Fitting a minibinder to a MarR family regulator

A lone tryptophan sits among the helices that form this binding site, in the company of tyrosines, phenylalanines, leucines and several charged side chains. The target is a MarR family transcriptional regulator from Pseudomonadota, and the binder is a three-helix protein of 69 residues.

Target sequence: MTQLYDAALAPCGLTVSQRSILVHIQRLGGSPTMSELAQAMVLDRSALARNVKPLERDGYLVQKPNAADGRSRLVEVTASGRAKLAESNALWRKAQRRFEDVYGPDRAAALRVALAEIYSDEFAQAFNRTAL

Starting binder sequence: MSPNERLERLIRLLDESLQIALDNGDEGGAAAFQEMIEAAESFRTGSPEELKRAYTILREHFEFLAGSQ

Predicted structure:
């Protein structure tokens, strides 16, 4: 349930999921394929496609044909999307500061490290096999 | 540290943080930590679909703690 973070972002009109999509596109160099974005976000392609639609409708991103591979599509954040992402950053930092005020900076850092380790290839390999 | 030990450490940190949230009356934080605990525990027994959902949930919380660009 991401309702807490959505409340923090409400003044700019983005959900946490929407902000996360825009952030990941930029981290991947600005023009990833849908497959690359889905992989980076650990999402099914269909789940990503559903989450991308509102952002495309509102003008925050576009999908483009990939000239190098006609079967894939590139996604790119628009100027409007970059402005919206920048607006969201101030709200995000304010929420993070409030979190650290309640839980302490040391606990916030420890949680950050522990969560980052979930995304290692070693961790994914260890637990993806338990599904058998 | 093994993947299982990393998962155990994460769950322990989340449990402690949940208690802090409850002690401070932070209902939003308590809900978030409980959601993260449930997501982390699903790595032990979850289907591939449940693991993907768990990654999504934990990623959103990680993005919050890691800070914006």
């Amino acid at each position: 349930m991401t309702q807490l973070y959505d409340a923090a972002l409400a003044p700019c009109g983005l959900t946490v999921s929407q902000r996360s999509i825009l952030v990941h596109i930029q981290r991947l160099g600005g023009s990833p394929t849908m497959s690359e974005l889905a992989q980076a976000m650990v999402l099914d392609r269909s789940a990503l496609a559903r989450n991308v639609k509102p952002l495309e409708r509102d003008g925050y991103l576009v999908q483009k044909p990939n000239a190098a591979d006609g079967r894939s599509r590139l996604v790119e954040v628009t100027a409007s999307g970059r402005a919206k992402l920048a607006e969201s950053n101030a709200l995000w930092r304010k929420a993070q500061r409030r979190f650290e005020d309640v839980y302490g900076p040391d606990r916030a850092a420890a949680l950050r490290v522990a969560l980052a380790e979930i995304y290692s290839d070693e961790f994914a390999q260890a637990f993806n096999r338990t599904a058998l | 540290m093994s993947p299982n030990e990393r998962l155990e450490r994460l769950i322990r940190l989340l449990d402690e943080s949940l208690q802090i949230a409850l002690d401070n009356g932070d209902e939003g934080g308590a809900a978030a930590f409980q959601e993260m605990i449930e997501a982390a525990e699903s790595f032990r027994t979850g289907s591939p679909e449940e693991l993907k959902r768990a990654y999504t949930i934990l990623r959103e919380h990680f993005e919050f703690l890691a800070g914006s660009q």

Every structure and effect on binding described here is a computed estimate, presumably reasonable but never measured. Each step modifies the parent sequence, meaning the best design so far. Replaced residues belong to the binder, and the partners they touch belong to the target.

Problem: Gly29 in helix 2 only grazes target Tyr103. Phe64 in helix 3 packs against Tyr5, Trp92, Ala95, Gln96 and Phe99. What follows from Gly29 to Tyr and Phe64 to Trp?

Solution: The pair is predicted to be beneficial and becomes the parent sequence. Tyr29 lies against target Leu4, Tyr5, Phe99 and Tyr103. Trp64 gives up Phe99 but reaches Ala8, Leu9 and Val16, adding a backbone hydrogen bond with Trp92. Both larger side chains probably bury more nonpolar surface, though their contributions cannot be separated.

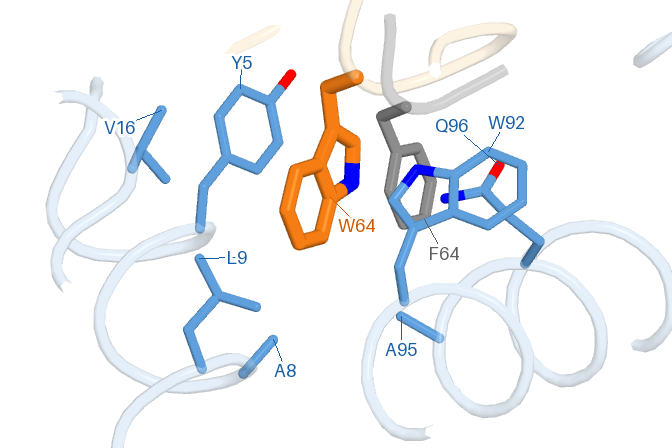
Phe64 to Trp, with the old side chain gray, the new one orange, and target residues including Tyr5, Val16 and Trp92 blue. These views use one predicted model apiece and draw its polar contacts as dashes; the text counts only contacts that most of the models share.

Problem: Arg6 touches target Glu117 and forms a salt bridge with Glu122. Phe62 contacts Arg112, Leu115, Ala116 and Tyr119, while Ser68 hydrogen-bonds to Arg19 and rests on Trp92. How do Arg6 to Gln, Phe62 to Tyr and Ser68 to Phe fare?

Solution: The predicted effect is beneficial, and all three join the parent sequence. Gln6 keeps only Glu117, Tyr62 keeps Leu115 and Ala116, and Phe68 just brushes Arg19. These diminished contacts do not explain the gain.

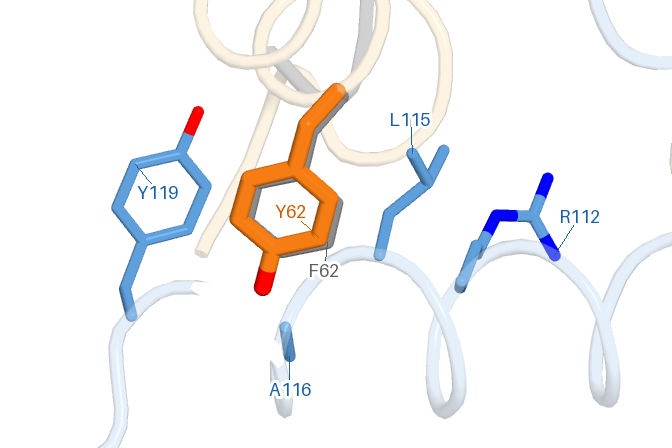
Phe62 to Tyr beside target Arg112, Leu115, Ala116 and Tyr119.

Problem: Ile20 in helix 1 leans on target Tyr103 and Arg107, whereas Glu60 hardly reaches Thr2 and Tyr5. What do Ile20 to Ser and Glu60 to Met do?

Solution: Together they are predicted to be deleterious. Met60 finds target Val16 and Ser17, but Ser20 retains only Tyr103. Losing nonpolar bulk beside Arg107 may be the cost.

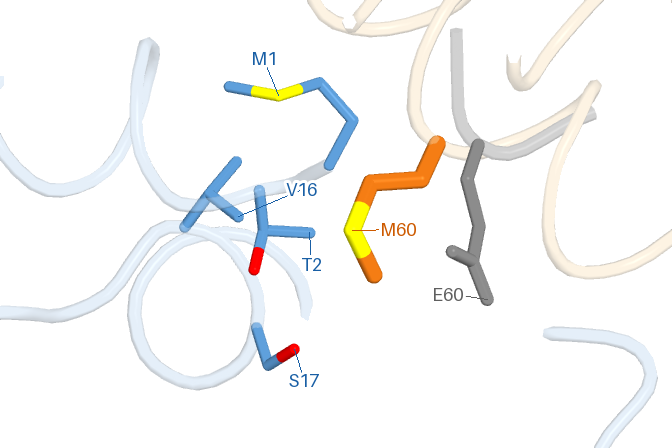
Glu60 to Met with target Met1, Thr2, Val16 and Ser17.

Problem: Glu16 forms a salt bridge with target Arg107, Ser42 has no consistent partner, and Glu60 skims Thr2 and Tyr5. What about Glu16 to Asp, Ser42 to Ala and Glu60 to Met?

Solution: The prediction is neutral, so the parent sequence stays. The shorter Asp16 loses the bridge, Ala42 remains without a partner, and Met60 now settles on Thr2 and Tyr5. Methionine seems tolerable here, which points to Ser20 in the previous step.

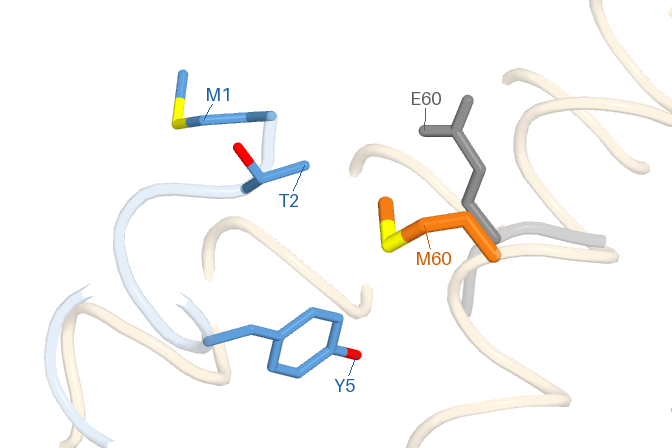
Glu60 to Met with target Met1, Thr2 and Tyr5.

Problem: Binder Ser17 lightly touches target Tyr103, Arg107 and Leu111, Ile20 packs against the first two, and Asn24 grazes Val102. How do Ser17 to Leu, Ile20 to Ser and Asn24 to Arg compare?

Solution: This set is predicted to be neutral and is not kept. Leu17 packs against all three neighbors, Ser20 holds only Tyr103, and Arg24 rests on Val102. Leucine, one helical turn away, plausibly supplies the bulk removed at position 20.

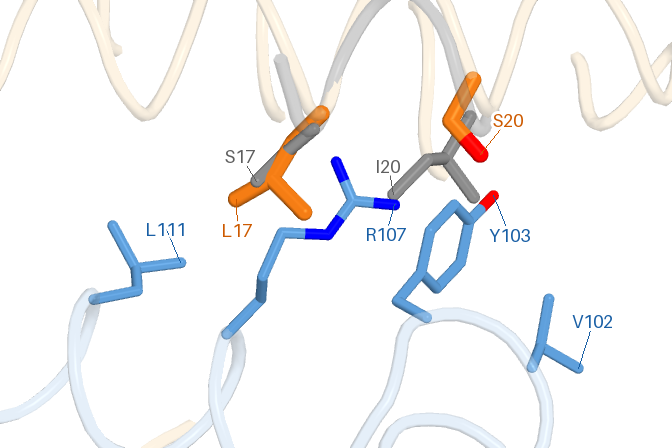
Ser17 to Leu and Ile20 to Ser near target Tyr103, Arg107 and Leu111.

Problem: Leu13 sits on target Ala110, and binder Ser17 skirts Tyr103, Arg107 and Leu111. What comes of Leu13 to Ile and Ser17 to Leu?

Solution: The computed effect is neutral, leaving the parent sequence in place. Ile13 adds Leu111 and Leu17 meets its three neighbors, but binder Leu10 loses Ile118. Extra bulk may offer little with Ile20 still present.

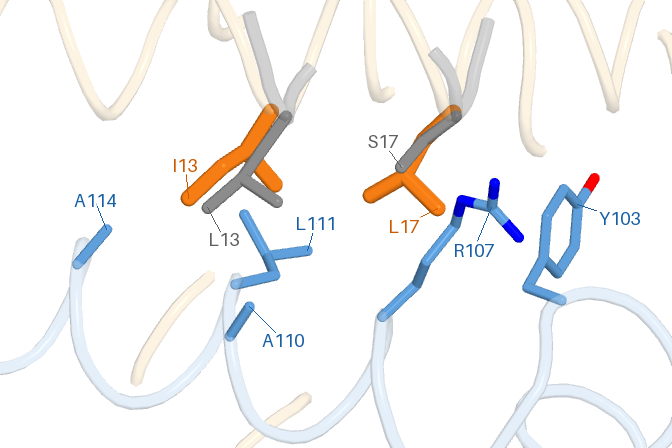
Leu13 to Ile and Ser17 to Leu near target Tyr103, Arg107, Ala110 and Leu111.

Problem: Ala32 is just within reach of target Leu4 and Tyr5, and Leu58 packs against Leu115. What happens with Ala32 to Leu and Leu58 to Met?

Solution: A deleterious effect is predicted. Leu32 gains Tyr5 while binder Tyr29 loses it, and Met58 moves from Leu115 to Ile118. Binder Tyr55 also lets go of Tyr119, so the new side chains may disturb existing packing.

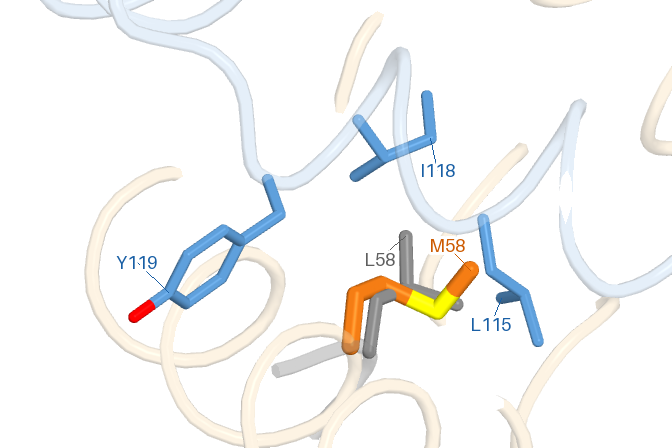
Leu58 to Met among target Leu115, Ile118 and Tyr119.

Problem: Asn24 grazes target Val102. Asp26, in a loop, pairs with Arg98 and hydrogen-bonds to Tyr103, while Phe43 nestles against Ile118, Phe123 and Phe127. What results from Asn24 to Leu, Asp26 to Asn and Phe43 to Ala?

Solution: The trio is predicted to be deleterious. Leu24 stays marginal, uncharged Asn26 loses both polar links, and Ala43 scarcely reaches Phe127. Either the missing charge or the vacated hydrophobic patch could be responsible.

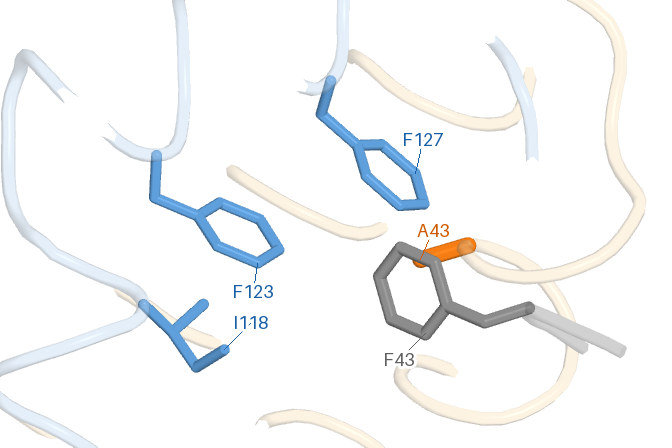
Phe43 to Ala facing target Ile118, Phe123 and Phe127.

Problem: Binder Ser17 brushes target Tyr103, Arg107 and Leu111. Trp64 spans Tyr5, Ala8, Leu9, Val16 and Trp92. How do Ser17 to Ala and Trp64 to Phe perform?

Solution: They are predicted to be deleterious. Ala17 packs against Tyr103, while Phe64 keeps its backbone hydrogen bonds and gains Ala95 but loses Ala8, Leu9 and Val16. The smaller ring probably fills this pocket less well.

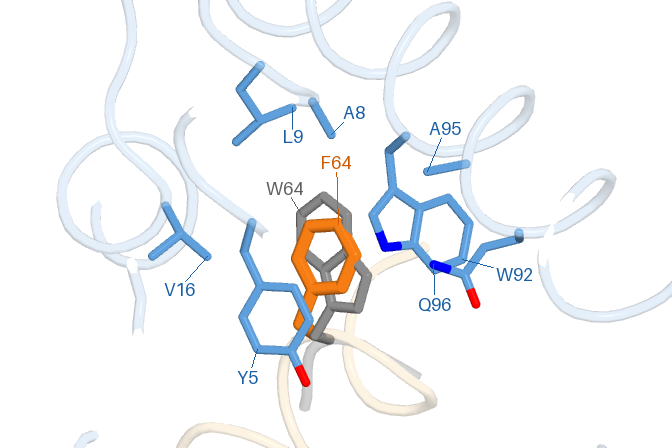
Trp64 to Phe amid target Tyr5, Ala8, Leu9, Val16 and Trp92.

Problem: Ala32 skims target Leu4 and Tyr5, and Phe68, near the binder's end, skims Arg19. What is expected of Ala32 to Thr and Phe68 to Glu?

Solution: The prediction is deleterious. Thr32 remains marginal, and Glu68 only brushes Arg19, Val23 and Trp92, without a salt bridge. Binder Tyr29 loses Tyr5, but that also happens in neutral steps, so the cause is unclear.

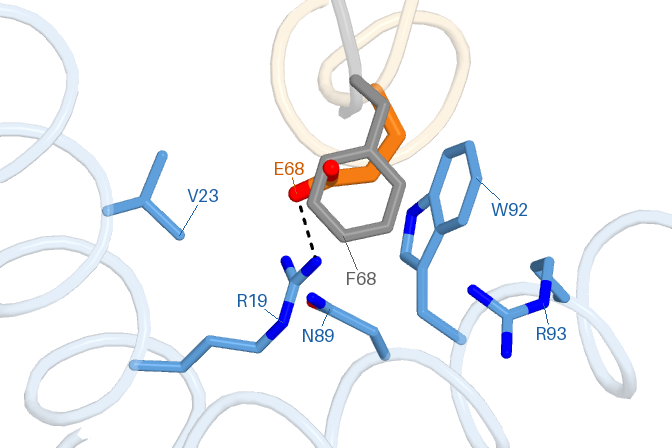
Phe68 to Glu near target Arg19, Val23 and Trp92.

Problem: Gln6 rests on target Glu117, while Asn24 and Phe68 faintly touch Val102 and Arg19, respectively. What follows from Gln6 to Lys, Asn24 to Val and Phe68 to Arg?

Solution: These are predicted to be neutral and are left behind. Lys6 and Val24 keep the same contacts, and Arg68 has no lasting partner. These positions appear permissive, so the ring at 68 is probably dispensable.

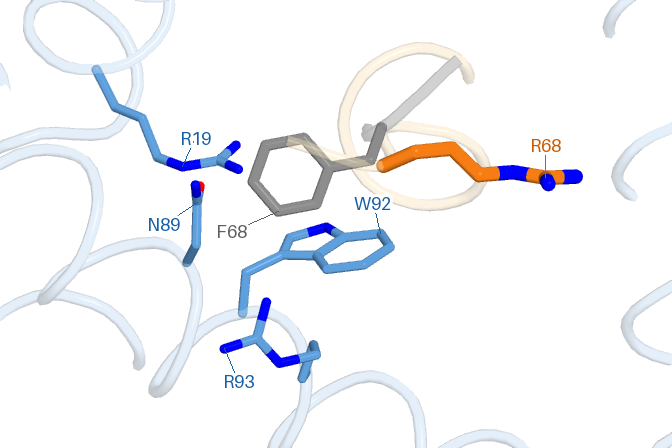
Phe68 to Arg near target Arg19, Asn89, Trp92 and Arg93.

Problem: Ala21 lies against target Tyr103, and Tyr62 against Leu115 and Ala116. What do Ala21 to Val and Tyr62 to Met bring?

Solution: The predicted outcome is strongly deleterious. Met62 keeps both partners and adds Tyr119, but Val21 loses Tyr103, as does the hydrogen bond from binder Asp26. Branched valine may not fit where alanine does, though Met62 could share the blame.

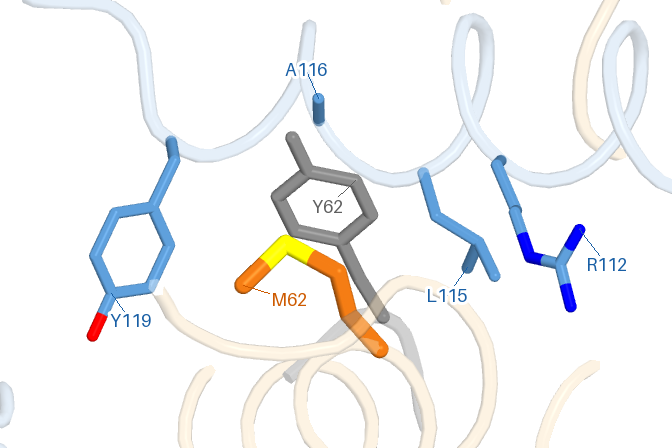
Tyr62 to Met beside target Leu115, Ala116 and Tyr119.

Problem: Glu16 pairs with target Arg107, binder Ser17 grazes Tyr103, Arg107 and Leu111, and Ile20 covers Tyr103 and Arg107. What about Glu16 to Asp, Ser17 to Leu and Ile20 to Ser?

Solution: The combination is predicted to be neutral, and the parent sequence stands. Asp16 keeps the salt bridge this time, Leu17 packs against all three neighbors, and Ser20 hydrogen-bonds to Arg107. Again, leucine seems to compensate for the missing isoleucine.

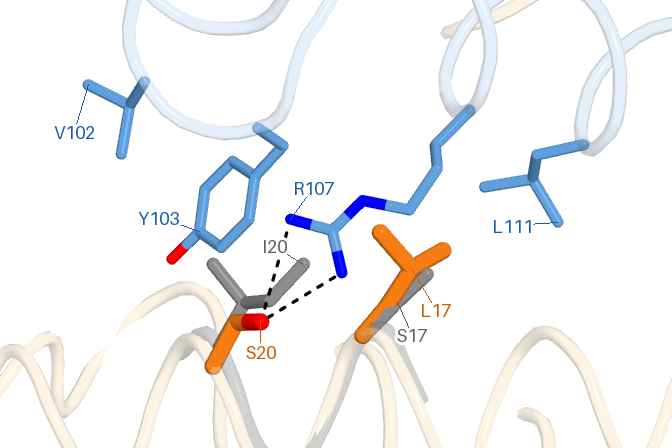
Ser17 to Leu and Ile20 to Ser with target Val102, Tyr103, Arg107 and Leu111.

Problem: Glu16 bridges to target Arg107, Tyr62 covers Leu115 and Ala116, and Trp64 contacts Tyr5, Ala8, Leu9, Val16 and Trp92. How do Glu16 to Asp, Tyr62 to Phe and Trp64 to Phe fare?

Solution: They are predicted to be strongly deleterious. Asp16 loses the bridge, Phe62 adds Arg112, and Phe64 trades Val16 for Ala95. Since Asp16 appears in neutral steps, the two aromatic reversions are likelier causes, although their modest contact changes hardly explain so large a drop.

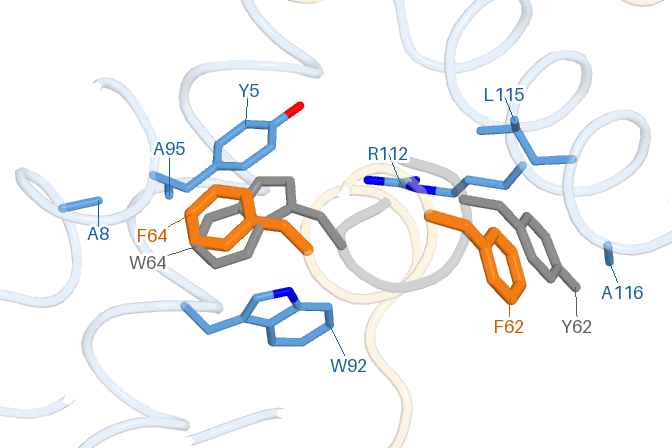
Trp64 to Phe and Tyr62 to Phe near target Tyr5, Trp92, Arg112 and Leu115.

Problem: Leu7 packs against target Phe123 and Phe127. Tyr55 touches Ile118 and Tyr119, with a backbone hydrogen bond to the latter. What comes of Leu7 to Arg and Tyr55 to Phe?

Solution: A neutral effect is predicted, and neither is retained. Arg7 merely brushes Ile118, while Phe55 lies against Ile118, Phe123 and Ala124. The shifted ring may cover some of the surface that leucine leaves.

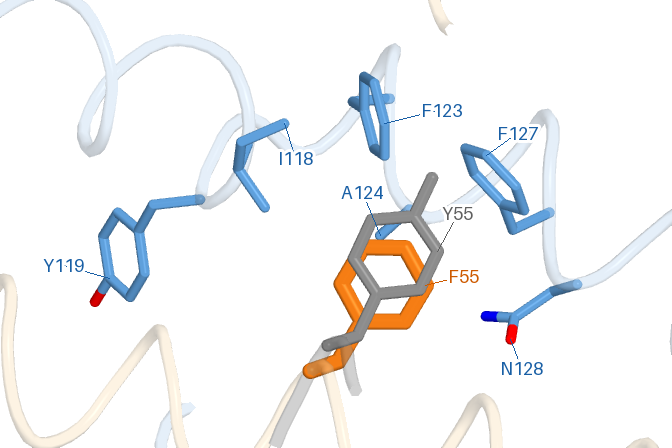
Tyr55 to Phe among target Ile118, Tyr119, Phe123 and Ala124.

Problem: Leu10 contacts target Ala114, Leu115 and Ile118. Arg59 touches Val42 and Tyr119 and hydrogen-bonds to the Ala40 backbone. Leu65 rests on Phe99, its backbone bonding to Arg112. What happens with Leu10 to Asp, Arg59 to Trp and Leu65 to Lys?

Solution: The set is predicted to be strongly deleterious. Asp10 loses Leu115 and sits near the like-charged Glu117. Trp59 keeps only its packing on Tyr119, and Lys65 leaves Phe99 for Arg112 and Leu115. Charges on nonpolar surface and lost hydrogen bonds are both plausible causes.

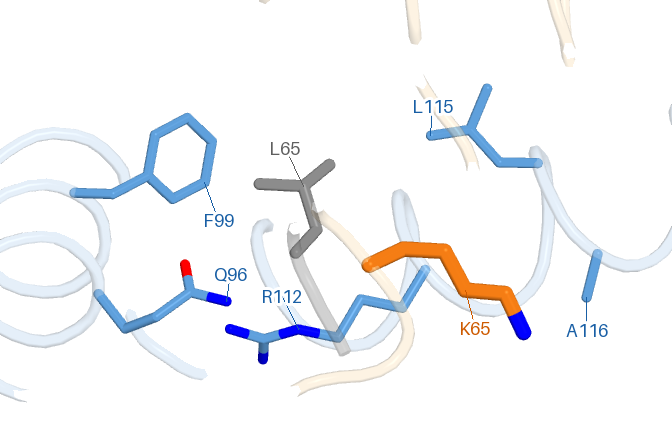
Leu65 to Lys near target Phe99, Arg112 and Leu115.

Problem: Leu13 sits on target Ala110, Trp64 reaches Tyr5, Ala8, Leu9, Val16 and Trp92, and Gly67 grazes Trp92. What results from Leu13 to Glu, Trp64 to Phe and Gly67 to Asp?

Solution: The prediction is strongly deleterious. Glu13 exchanges Ala110 for a salt bridge with Arg107, and Asp67 makes only glancing contacts. Phe64 slides toward Phe99, away from Ala8, Leu9 and Val16. Every return to phenylalanine at 64 accompanies a decline, suggesting that tryptophan matters, though it is never changed alone.

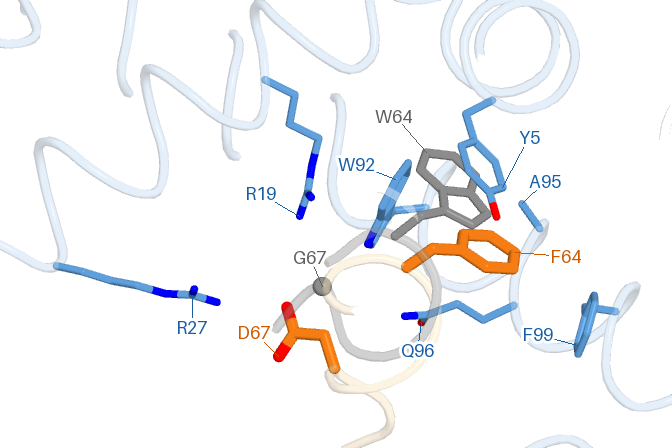
Trp64 to Phe and Gly67 to Asp near target Tyr5, Arg19, Trp92 and Phe99.

The best design comes from the second step and carries Gln6, Tyr29, Tyr62, Trp64 and Phe68. It is predicted to be far better than the start, with a confidently modelled interface.

Final binder sequence: MSPNEQLERLIRLLDESLQIALDNGDEGYAAAFQEMIEAAESFRTGSPEELKRAYTILREHYEWLAGFQ

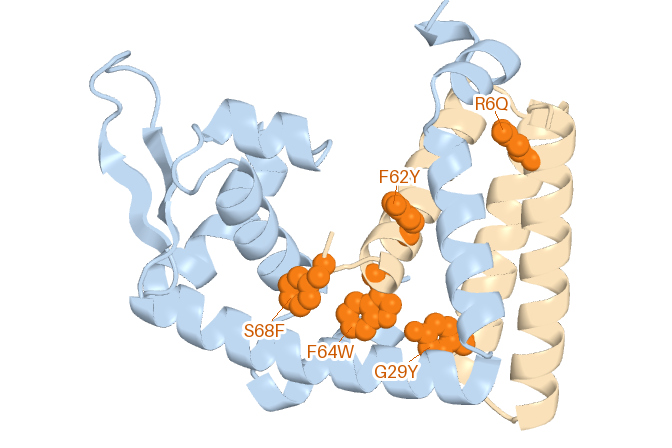
The whole final complex, with the target pale blue, the binder pale orange and side chains that differ from the start as orange spheres.

The predictions favor large aromatic residues at two neighboring patches: binder Trp64 between target Tyr5, Val16 and Trp92, and binder Tyr29 against Leu4, Phe99 and Tyr103. They also favor nonpolar cover from Phe99 through Phe127, supplied by binder Leu10, Leu13, Phe33, Phe43, Leu58, Tyr62 and Leu65. Near target Tyr103, they favor a small residue at binder position 21 and an aliphatic one at 17 or 20. Binder Asp26 and Arg59 provide polar anchors, while positions 6, 16 and 24 seem more forgiving.

Because the replacements come in groups, the warnings are inferences. The predictions disfavor shrinking binder positions 43 or 64, enlarging 21 or 32, removing the polar anchors, and placing charges at 10, 13 or 65.